Designing a Minibinder Against an Archaeal NUDIX Domain Protein

A lone tyrosine is the only aromatic residue at the binding site of this target, a NUDIX domain-containing protein from Archaea. It sits in a loop just beyond an N-terminal helix rich in valine and leucine, with a glutamate and two arginines nearby.

Target sequence: MALVKVVVVLARIYPERPLVGVGGVVFNGGKVLIVKRGSEPSYGRWSIPGGLVNLGETAAEACAREVAEETGIIVKVGEVVDVCDYIERDDDGRVRFHYVIIDFLAEPVGGSLRAGSDALDAKFVDVEELMNYDFTRTTRKVFAKLGWLKE

The binder has 90 residues and meets the target with three helices. Starting sequence: QAEQRGARLFRRLEEAIARGSPEADRLTIQVSMIIARELFRIRRDLGKISADVLDFVRPALEFLRDALARQGGNPDAREAYDALEDILNQ

This is the structural model for those sequences.
């Protein structure tokens, strides 16, 4: 058991208020960067790279930082694609997770692709092959908004 | 932020264990208390730690508790041990 994974989950579960997250739609040449999640919620599913906004940084800064940490890719962060809510309740109706997520378009400008400490895998995938991956609900939504998935 | 600092501390503990560093004992106490405090907050707010959360954390708690038990005579290690035992035995 990775102790780091436990502390990450405990910092996010049953929060006292909504947490602010960001995601990066890192796109170039018909390919988009995706990561395999190594943490809850949705352990083992694919998503765009992202994470929580830290105190003292902007949402765009958090996006660039999370992309670099999870994938090794350095990006130029562009426009907001979507703002969405992720709310998950347990069997008793209590809010187990609550995120407000800001997703940006981003352009790769450097770095070398690798799976970071929190990700199980990281890869650039042709947008026409995205239907072959099991994505988180929020990632499917943003890819559908971009016209890359039909769901 | 606490998540980022917590994650770095946990990586540092894993490295210290791998090297056999004397720092590992101190870091075990710190890590155990961070985890215990979050689980106590959840129990306070929800009345109980749910079975799925407990099952998820159990291997980590048992590992840390056993490491703390090997630090006999250290009151900080005993405090951390007792906190983890309280959670494991709820």
């Amino acid at each position: 058991m990775a102790l780091v994974k436990v502390v990450v989950v405990l910092a996010r579960i049953y929060p006292e208020r909504p947490l602010v997250g960001v995601g990066g739609v890192v796109f170039n040449g018909g390919k988009v960067l995706i990561v395999k999640r190594g943490s809850e919620p949705s352990y083992g599913r694919w998503s765009i790279p992202g994470g929580l906004v830290n105190l003292g940084e902007t949402a765009a800064e958090a996006c660039a930082r999370e992309v670099a940490e999870e994938t090794g890719i350095i990006v130029k962060v562009g426009e907001v694609v979507d703002v969405c809510d992720y709310i998950e309740r347990d069997d008793d109706g209590r809010v187990r997770f609550h995120y407000v997520i800001i997703d940006f378009l981003a352009e790769p400008v450097g770095g070398s692709l690798r799976a970071g400490s929190d990700a199980l895998d990281a890869k650039f995938v042709d947008v026409e092959e995205l239907m072959n991956y099991d994505f988180t609900r929020t990632t499917r939504k943003v890819f559908a908004k971009l016209g890359w998935l039909k769901e | 932020q606490a998540e980022q600092r917590g994650a770095r501390l946990f990586r540092r503990l894993e490295e210290a264990i791998a090297r056999g560093s004397p720092e590992a004992d101190r870091l075990t106490i710190q890590v155990s208390m961070i985890i215990a405090r979050e689980l106590f907050r959840i129990r306070r707010d929800l009345g109980k730690i749910s079975a799925d959360v407990l099952d998820f954390v159990r291997p980590a708690l048992e590992f840390l508790r056993d490491a703390l038990a090997r630090q006999g005579g250290n009151p900080d290690a005993r405090e951390a041990y007792d906190a983890l035992e309280d959670i494991l035995n709820q």

All structures and outcomes here are computed rather than measured, with each substitution judged by how a prediction rates the resulting interface. Every candidate is built on the current lead, initially the starting design, and its substitutions are kept only if it outperforms that lead. Substitutions always refer to binder residues.

1. Q4G removes the side chain of Gln4, which rests against target Asn54 from helix 1. The candidate performs on a par with the current lead in silico. Glycine makes no stable contact with the target, suggesting that the glutamine's contact contributes little.

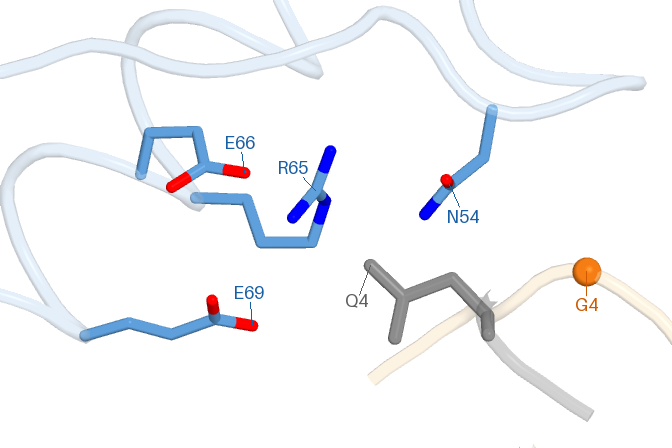
Q4G, with the old side chain in gray, the new residue in orange, and target Asn54, Arg65, Glu66 and Glu69 in blue. The close-ups each come from a single predicted structure, whose polar contacts are dashed; a bond that most other predictions lack is treated as absent in the text.

2. I35L alters Ile35 in helix 2, which only grazes target Val6 and Leu10. In silico, performance is essentially unchanged. Leucine settles against target Val7, so either isomer appears acceptable beside this hydrophobic helix.

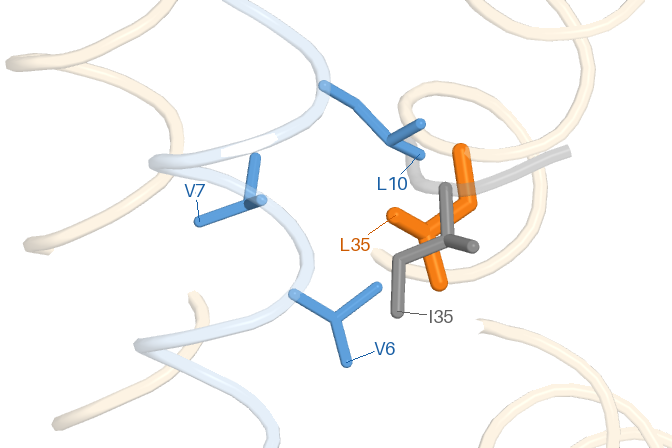
I35L beside target Val6, Val7 and Leu10.

3. Q1S shortens the binder's first residue, a glutamine that brushes target Leu55. This candidate ties with the current lead in silico. Serine makes only a glancing contact with target Asn54, as might be expected at a loosely held chain end.

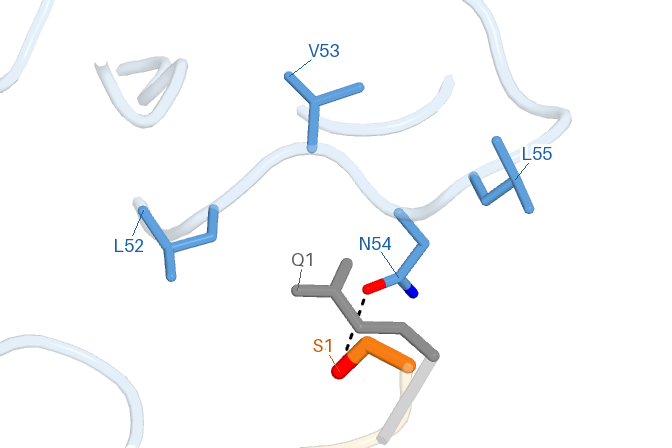
Q1S with target Leu52, Val53, Asn54 and Leu55.

4. Q1S/A7K pairs the same terminal substitution with a lysine in helix 1, where Ala7 scarcely reaches target Val4 and Val7. The pair outperforms in silico and becomes the current lead. Lys7 lies against target Val8 and forms a salt bridge with target Asp118, while binder Ile42 and Val53 gain contact with target Ile13. Since Q1S alone is neutral, the lysine is the likely cause: its hydrocarbon stem suits a valine surface, and its charged tip can reach an acid.

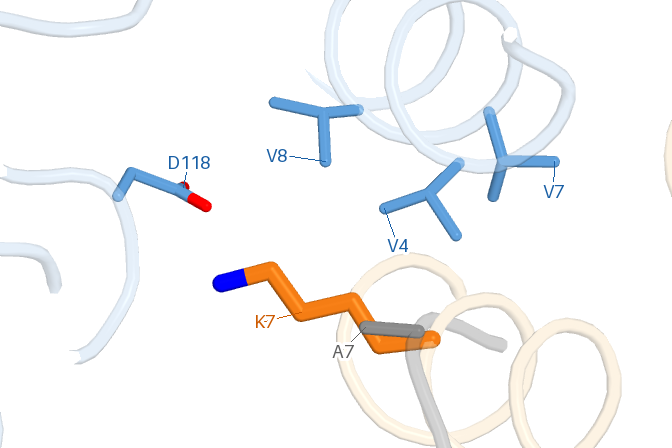
A7K with target Val4, Val7, Val8 and Asp118.

5. E38Q neutralizes Glu38, a helix 2 residue lying against target Leu10. The prediction shows no real change. Glutamine keeps that contact and donates a hydrogen bond to the Leu10 backbone. An added hydrogen bond need not help, perhaps because both partners give up water to form it.

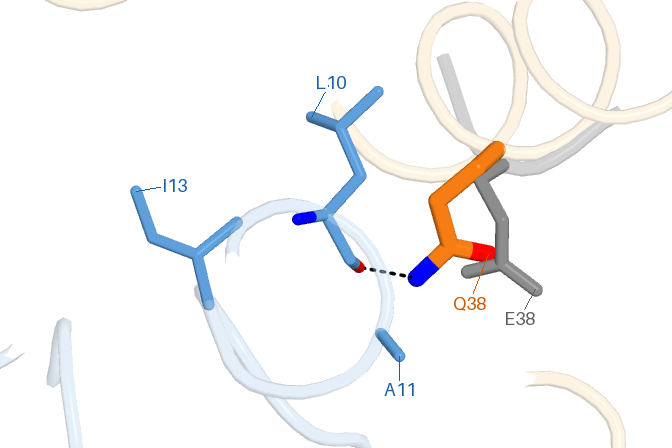
E38Q near target Leu10, Ala11 and Ile13.

6. L46E places an acid at the end of helix 2, where Leu46 nestles against target Tyr14 and Arg94 and hydrogen bonds to that arginine through its backbone. The candidate underperforms badly in silico. The binder can no longer be placed reliably, so its contacts are unknown. Although an acid might seem a natural partner for arginine, the leucine's nonpolar surface probably matters more.

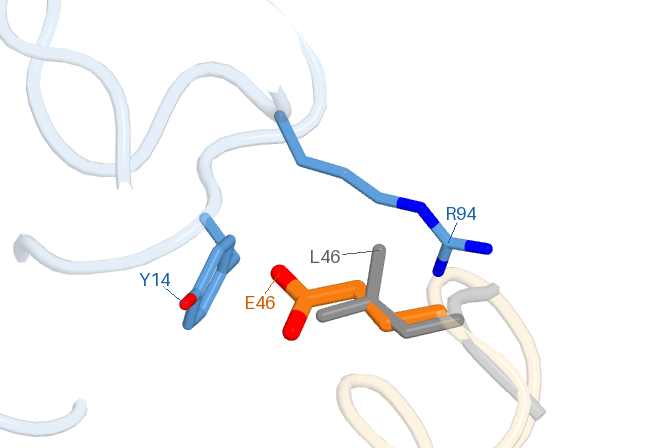
L46E overlaid on the earlier design's pose, with target Tyr14 and Arg94.

7. L46K gives the same leucine's place to a positive charge. In silico, it underperforms the current lead by a wide margin. Lysine retains the contacts with target Tyr14 and Arg94, backbone hydrogen bond included. Elsewhere, binder Ile42 and Val53 lose target Ile13 and binder Glu3 loses target Val8, while new contacts form with target Asn54 and Leu3. With both charges disfavored, the position seems to need a hydrophobic side chain; lysine may also repel Arg94.

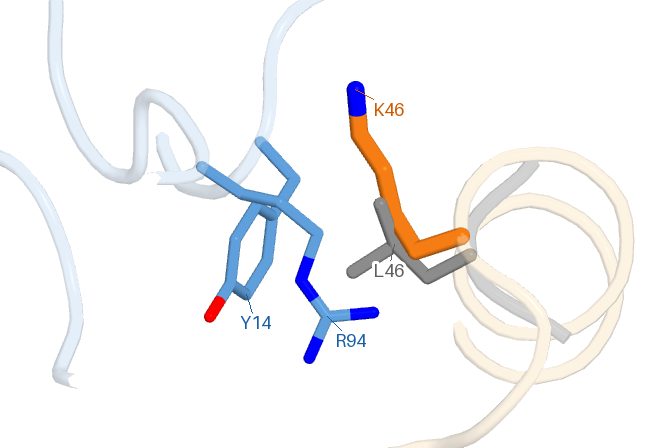
L46K beside target Tyr14 and Arg94.

8. D52T/L64Y changes two residues of helix 3: Asp52, which forms a salt bridge with target Arg96, and Leu64, which contacts target Leu3. The combination greatly underperforms in silico. Thr52 has no lasting target contact, whereas Tyr64 still meets Leu3, and binder Gln4 and Lys7 gain contacts with target Asn54 and Val4, respectively. The lost salt bridge, the bulkier ring or both could be responsible.

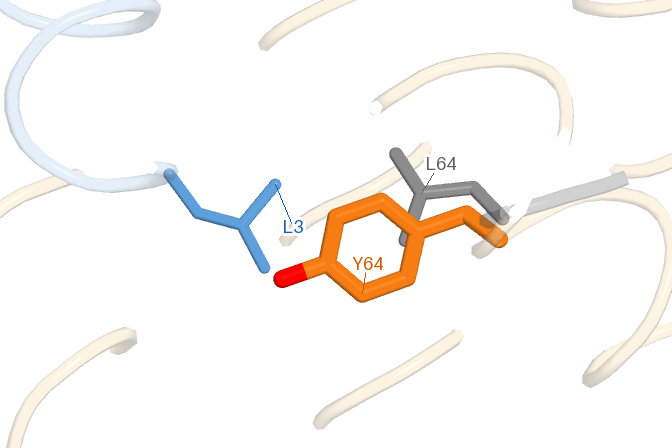
L64Y next to target Leu3.

9. L64Y now comes alone, replacing the leucine against target Leu3 while Asp52 stays. It underperforms severely in silico, and no dependable binding geometry emerges. Tyrosine is therefore enough to cause a large drop, plausibly because its rigid ring and hydroxyl fit poorly where two leucines met. The separate effect of D52T remains unknown.

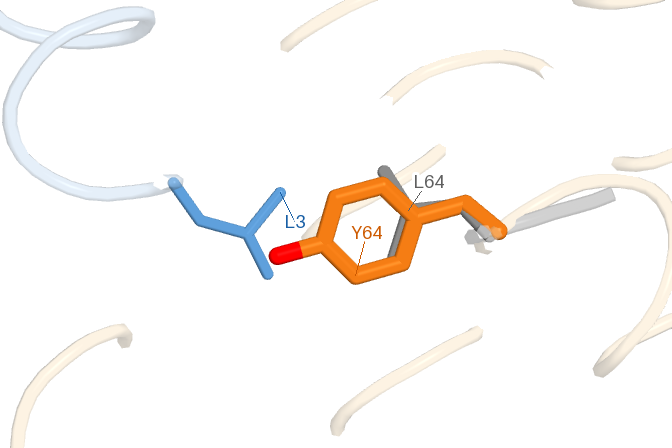
L64Y superimposed on the earlier design's pose, with target Leu3.

10. A60F enlarges Ala60 in helix 3, which lightly touches target Leu3 and Val6. The candidate heavily underperforms the current lead in silico, and its placement on the target becomes uncertain. A light contact does not imply an empty pocket: there may simply be no room for a phenyl ring.

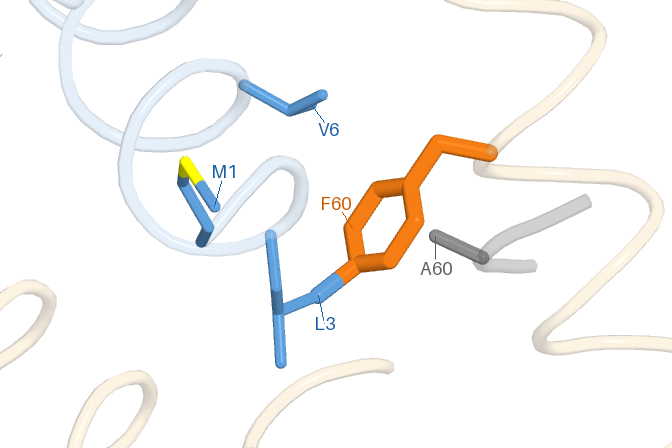
A60F with target Met1, Leu3 and Val6.

11. S50P changes the loop between helices 2 and 3, where Ser50 skims target Arg96. This candidate outperforms in silico and takes over as the current lead. Pro50 and binder Val53 both come to rest on target Tyr14, although binder Ile42 and Val53 let go of target Ile13. Proline rings pair well with aromatic rings and restrict the backbone, and either property could explain the gain.

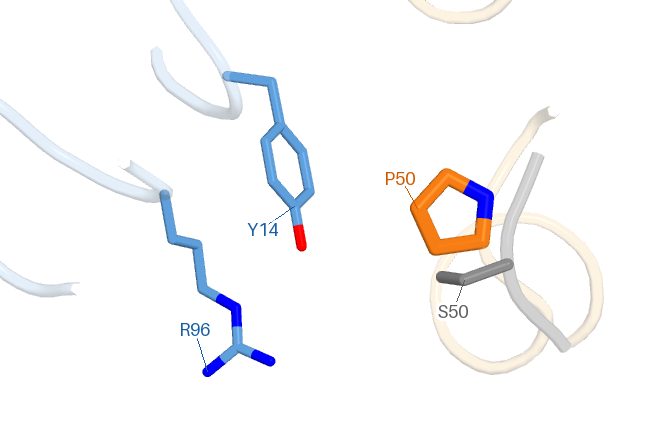
S50P with target Tyr14 and Arg96.

12. F10I/P50Y replaces Phe10 of helix 1, which leans on target Leu3 and Val4, along with the proline against target Tyr14. In silico, the pair underperforms sharply, yielding no trustworthy model of the complex. Losing proline may loosen the loop, and β-branched isoleucine may sit awkwardly in the helix, but the two effects cannot be separated here.

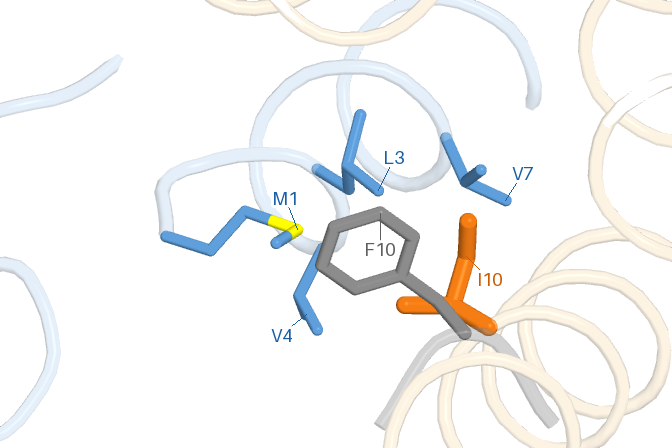
F10I with target Met1, Leu3, Val4 and Val7.

13. R44K/L46K puts two lysines in helix 2, where Arg44 forms a salt bridge with target Glu16 and Leu46 contacts target Tyr14 and Arg94. The candidate underperforms the current lead in silico. Lys44 holds no steady contact, Lys46 keeps both neighbors, and binder Asp45 is no longer close to Glu16. The drop is consistent with L46K alone, though the broken salt bridge may contribute.

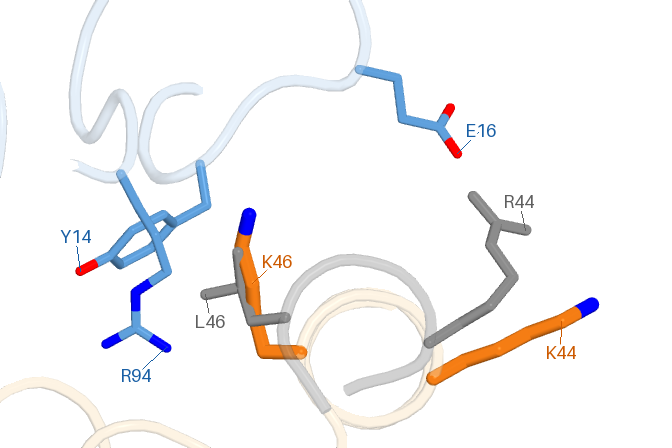
R44K/L46K with target Tyr14, Glu16 and Arg94.

14. E14F/L64Y introduces aromatic rings at Glu14 of helix 1, which just reaches target Met1, and at Leu64, beside target Leu3. Together they underperform in silico. Phe14 finds no stable partner, Tyr64 stays on Leu3, and binder Lys7 approaches the like charge of target Arg12. The tyrosine is a reasonable suspect given candidate 9, but the role of E14F is unresolved.

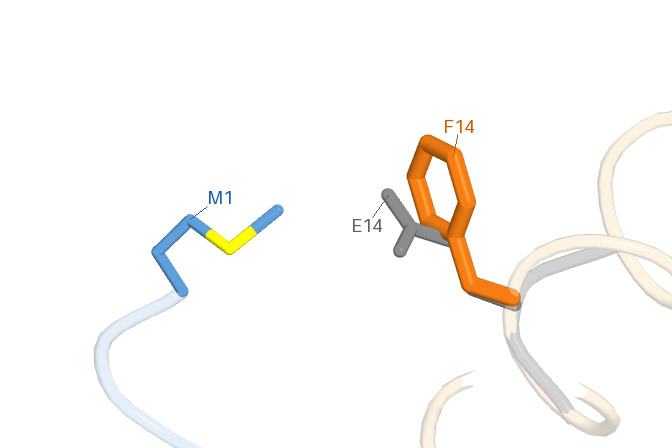
E14F near target Met1.

15. R41Y replaces Arg41 of helix 2, which hydrogen bonds to the backbone of target Tyr14 and lies along target Glu16. The result underperforms in silico. Tyrosine makes no persistent target contact, probably because a stiff ring cannot reproduce arginine's flexible reach and multiple hydrogen bond donors.

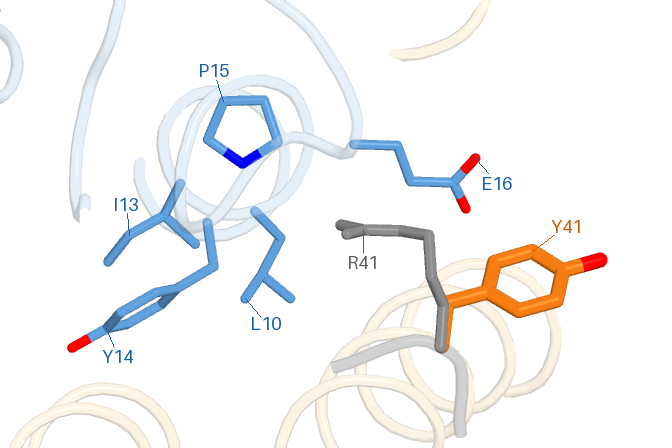
R41Y with target Leu10, Ile13, Tyr14, Pro15 and Glu16.

16. F10L/I35E trims the phenylalanine against target Leu3 and Val4, and puts an acid in place of Ile35, at the fringe of target Val6 and Leu10. The candidate roughly matches the current lead in silico. The new leucine contacts target Leu3, Val4 and Val7, Glu35 meets target Leu10, and binder Ala60 closes on target Val6. Unless the two substitutions offset each other, neither original side chain seems essential.

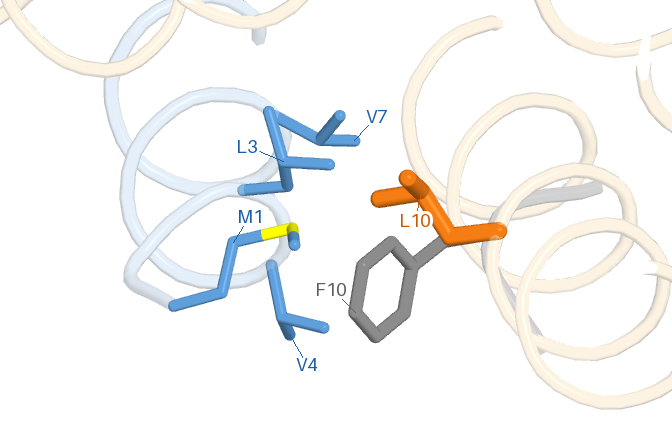
F10L with target Met1, Leu3, Val4 and Val7.

17. F10A cuts the same phenylalanine, on target Leu3 and Val4, down to a methyl side chain. It outperforms in silico and is carried forward as the current lead. Alanine still touches both residues. Binder Glu14 now contacts target Leu3, binder Ile35 contacts target Val6, and binder Arg41 hydrogen bonds to the backbone of target Leu10. Removing the ring probably lets the target helix seat more closely.

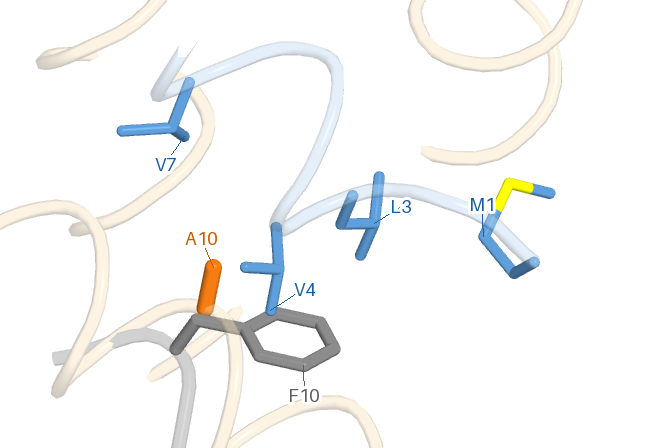
F10A with target Met1, Leu3, Val4 and Val7.

18. D45N removes the charge of Asp45 in helix 2, which sits near the similarly negative target Glu16. In silico, the candidate is level with the current lead. Asparagine contacts and hydrogen bonds to Glu16, but binder Lys48 now lies close to target Arg94, so one repulsion may have been traded for another.

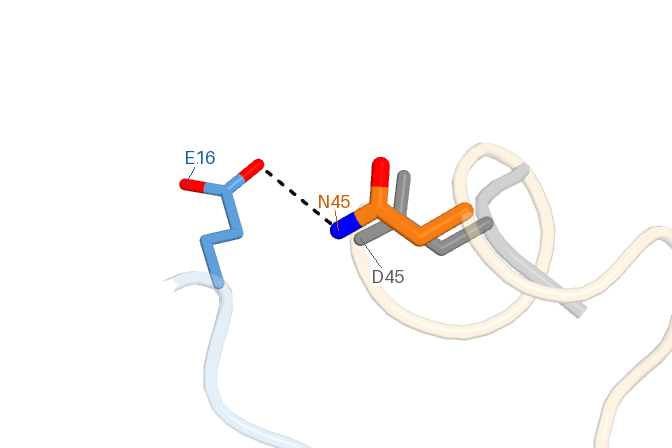
D45N beside target Glu16.

The best design overall is candidate 17, which carries Q1S/A7K/F10A/S50P and far outperforms the starting design in silico, with a confidently predicted interface.

Final sequence: SAEQRGKRLARRLEEAIARGSPEADRLTIQVSMIIARELFRIRRDLGKIPADVLDFVRPALEFLRDALARQGGNPDAREAYDALEDILNQ

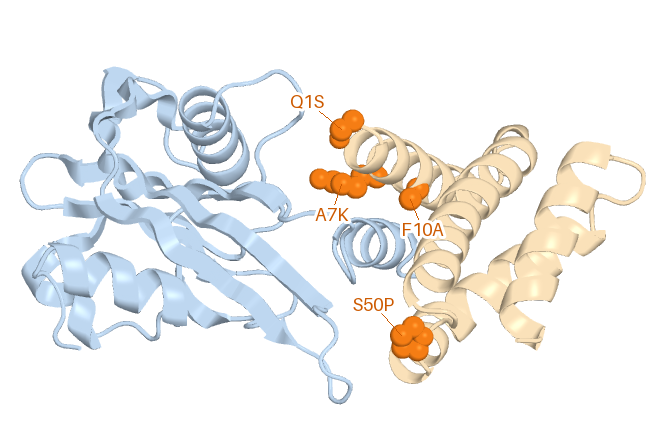
The final complex, with the target in pale blue, the binder in pale orange, and side chains that differ from the start as orange spheres.

Along the target's N-terminal helix, the predictions favor a closely fitting hydrophobic surface. Binder Ala10, Leu13 and Leu64 surround target Leu3, binder Phe56 lies against target Lys5, Val6 and Val9, and binder Ile35, Leu39 and Val57 gather around target Leu10. Size matters here: alanine is preferred to phenylalanine at binder positions 10 and 60, and leucine to tyrosine at 64. Position 7 favors lysine, which keeps its contact with target Val8 in the final model, although its salt bridge does not persist.

Around target Tyr14, the predictions favor nonpolar partners, supplied by binder Leu46, Pro50 and Val53, with binder Arg41 hydrogen bonding to the nearby target backbone. Binder Arg44 and Asp52 form salt bridges with target Glu16 and Arg96, respectively, though neither is tested alone. Binder positions 1, 4, 35, 38 and 45 tolerate the substitutions tried. The changes predicted to be worth avoiding are a charge at position 46, a tyrosine in place of Arg41, and aromatic bulk at position 60 or 64.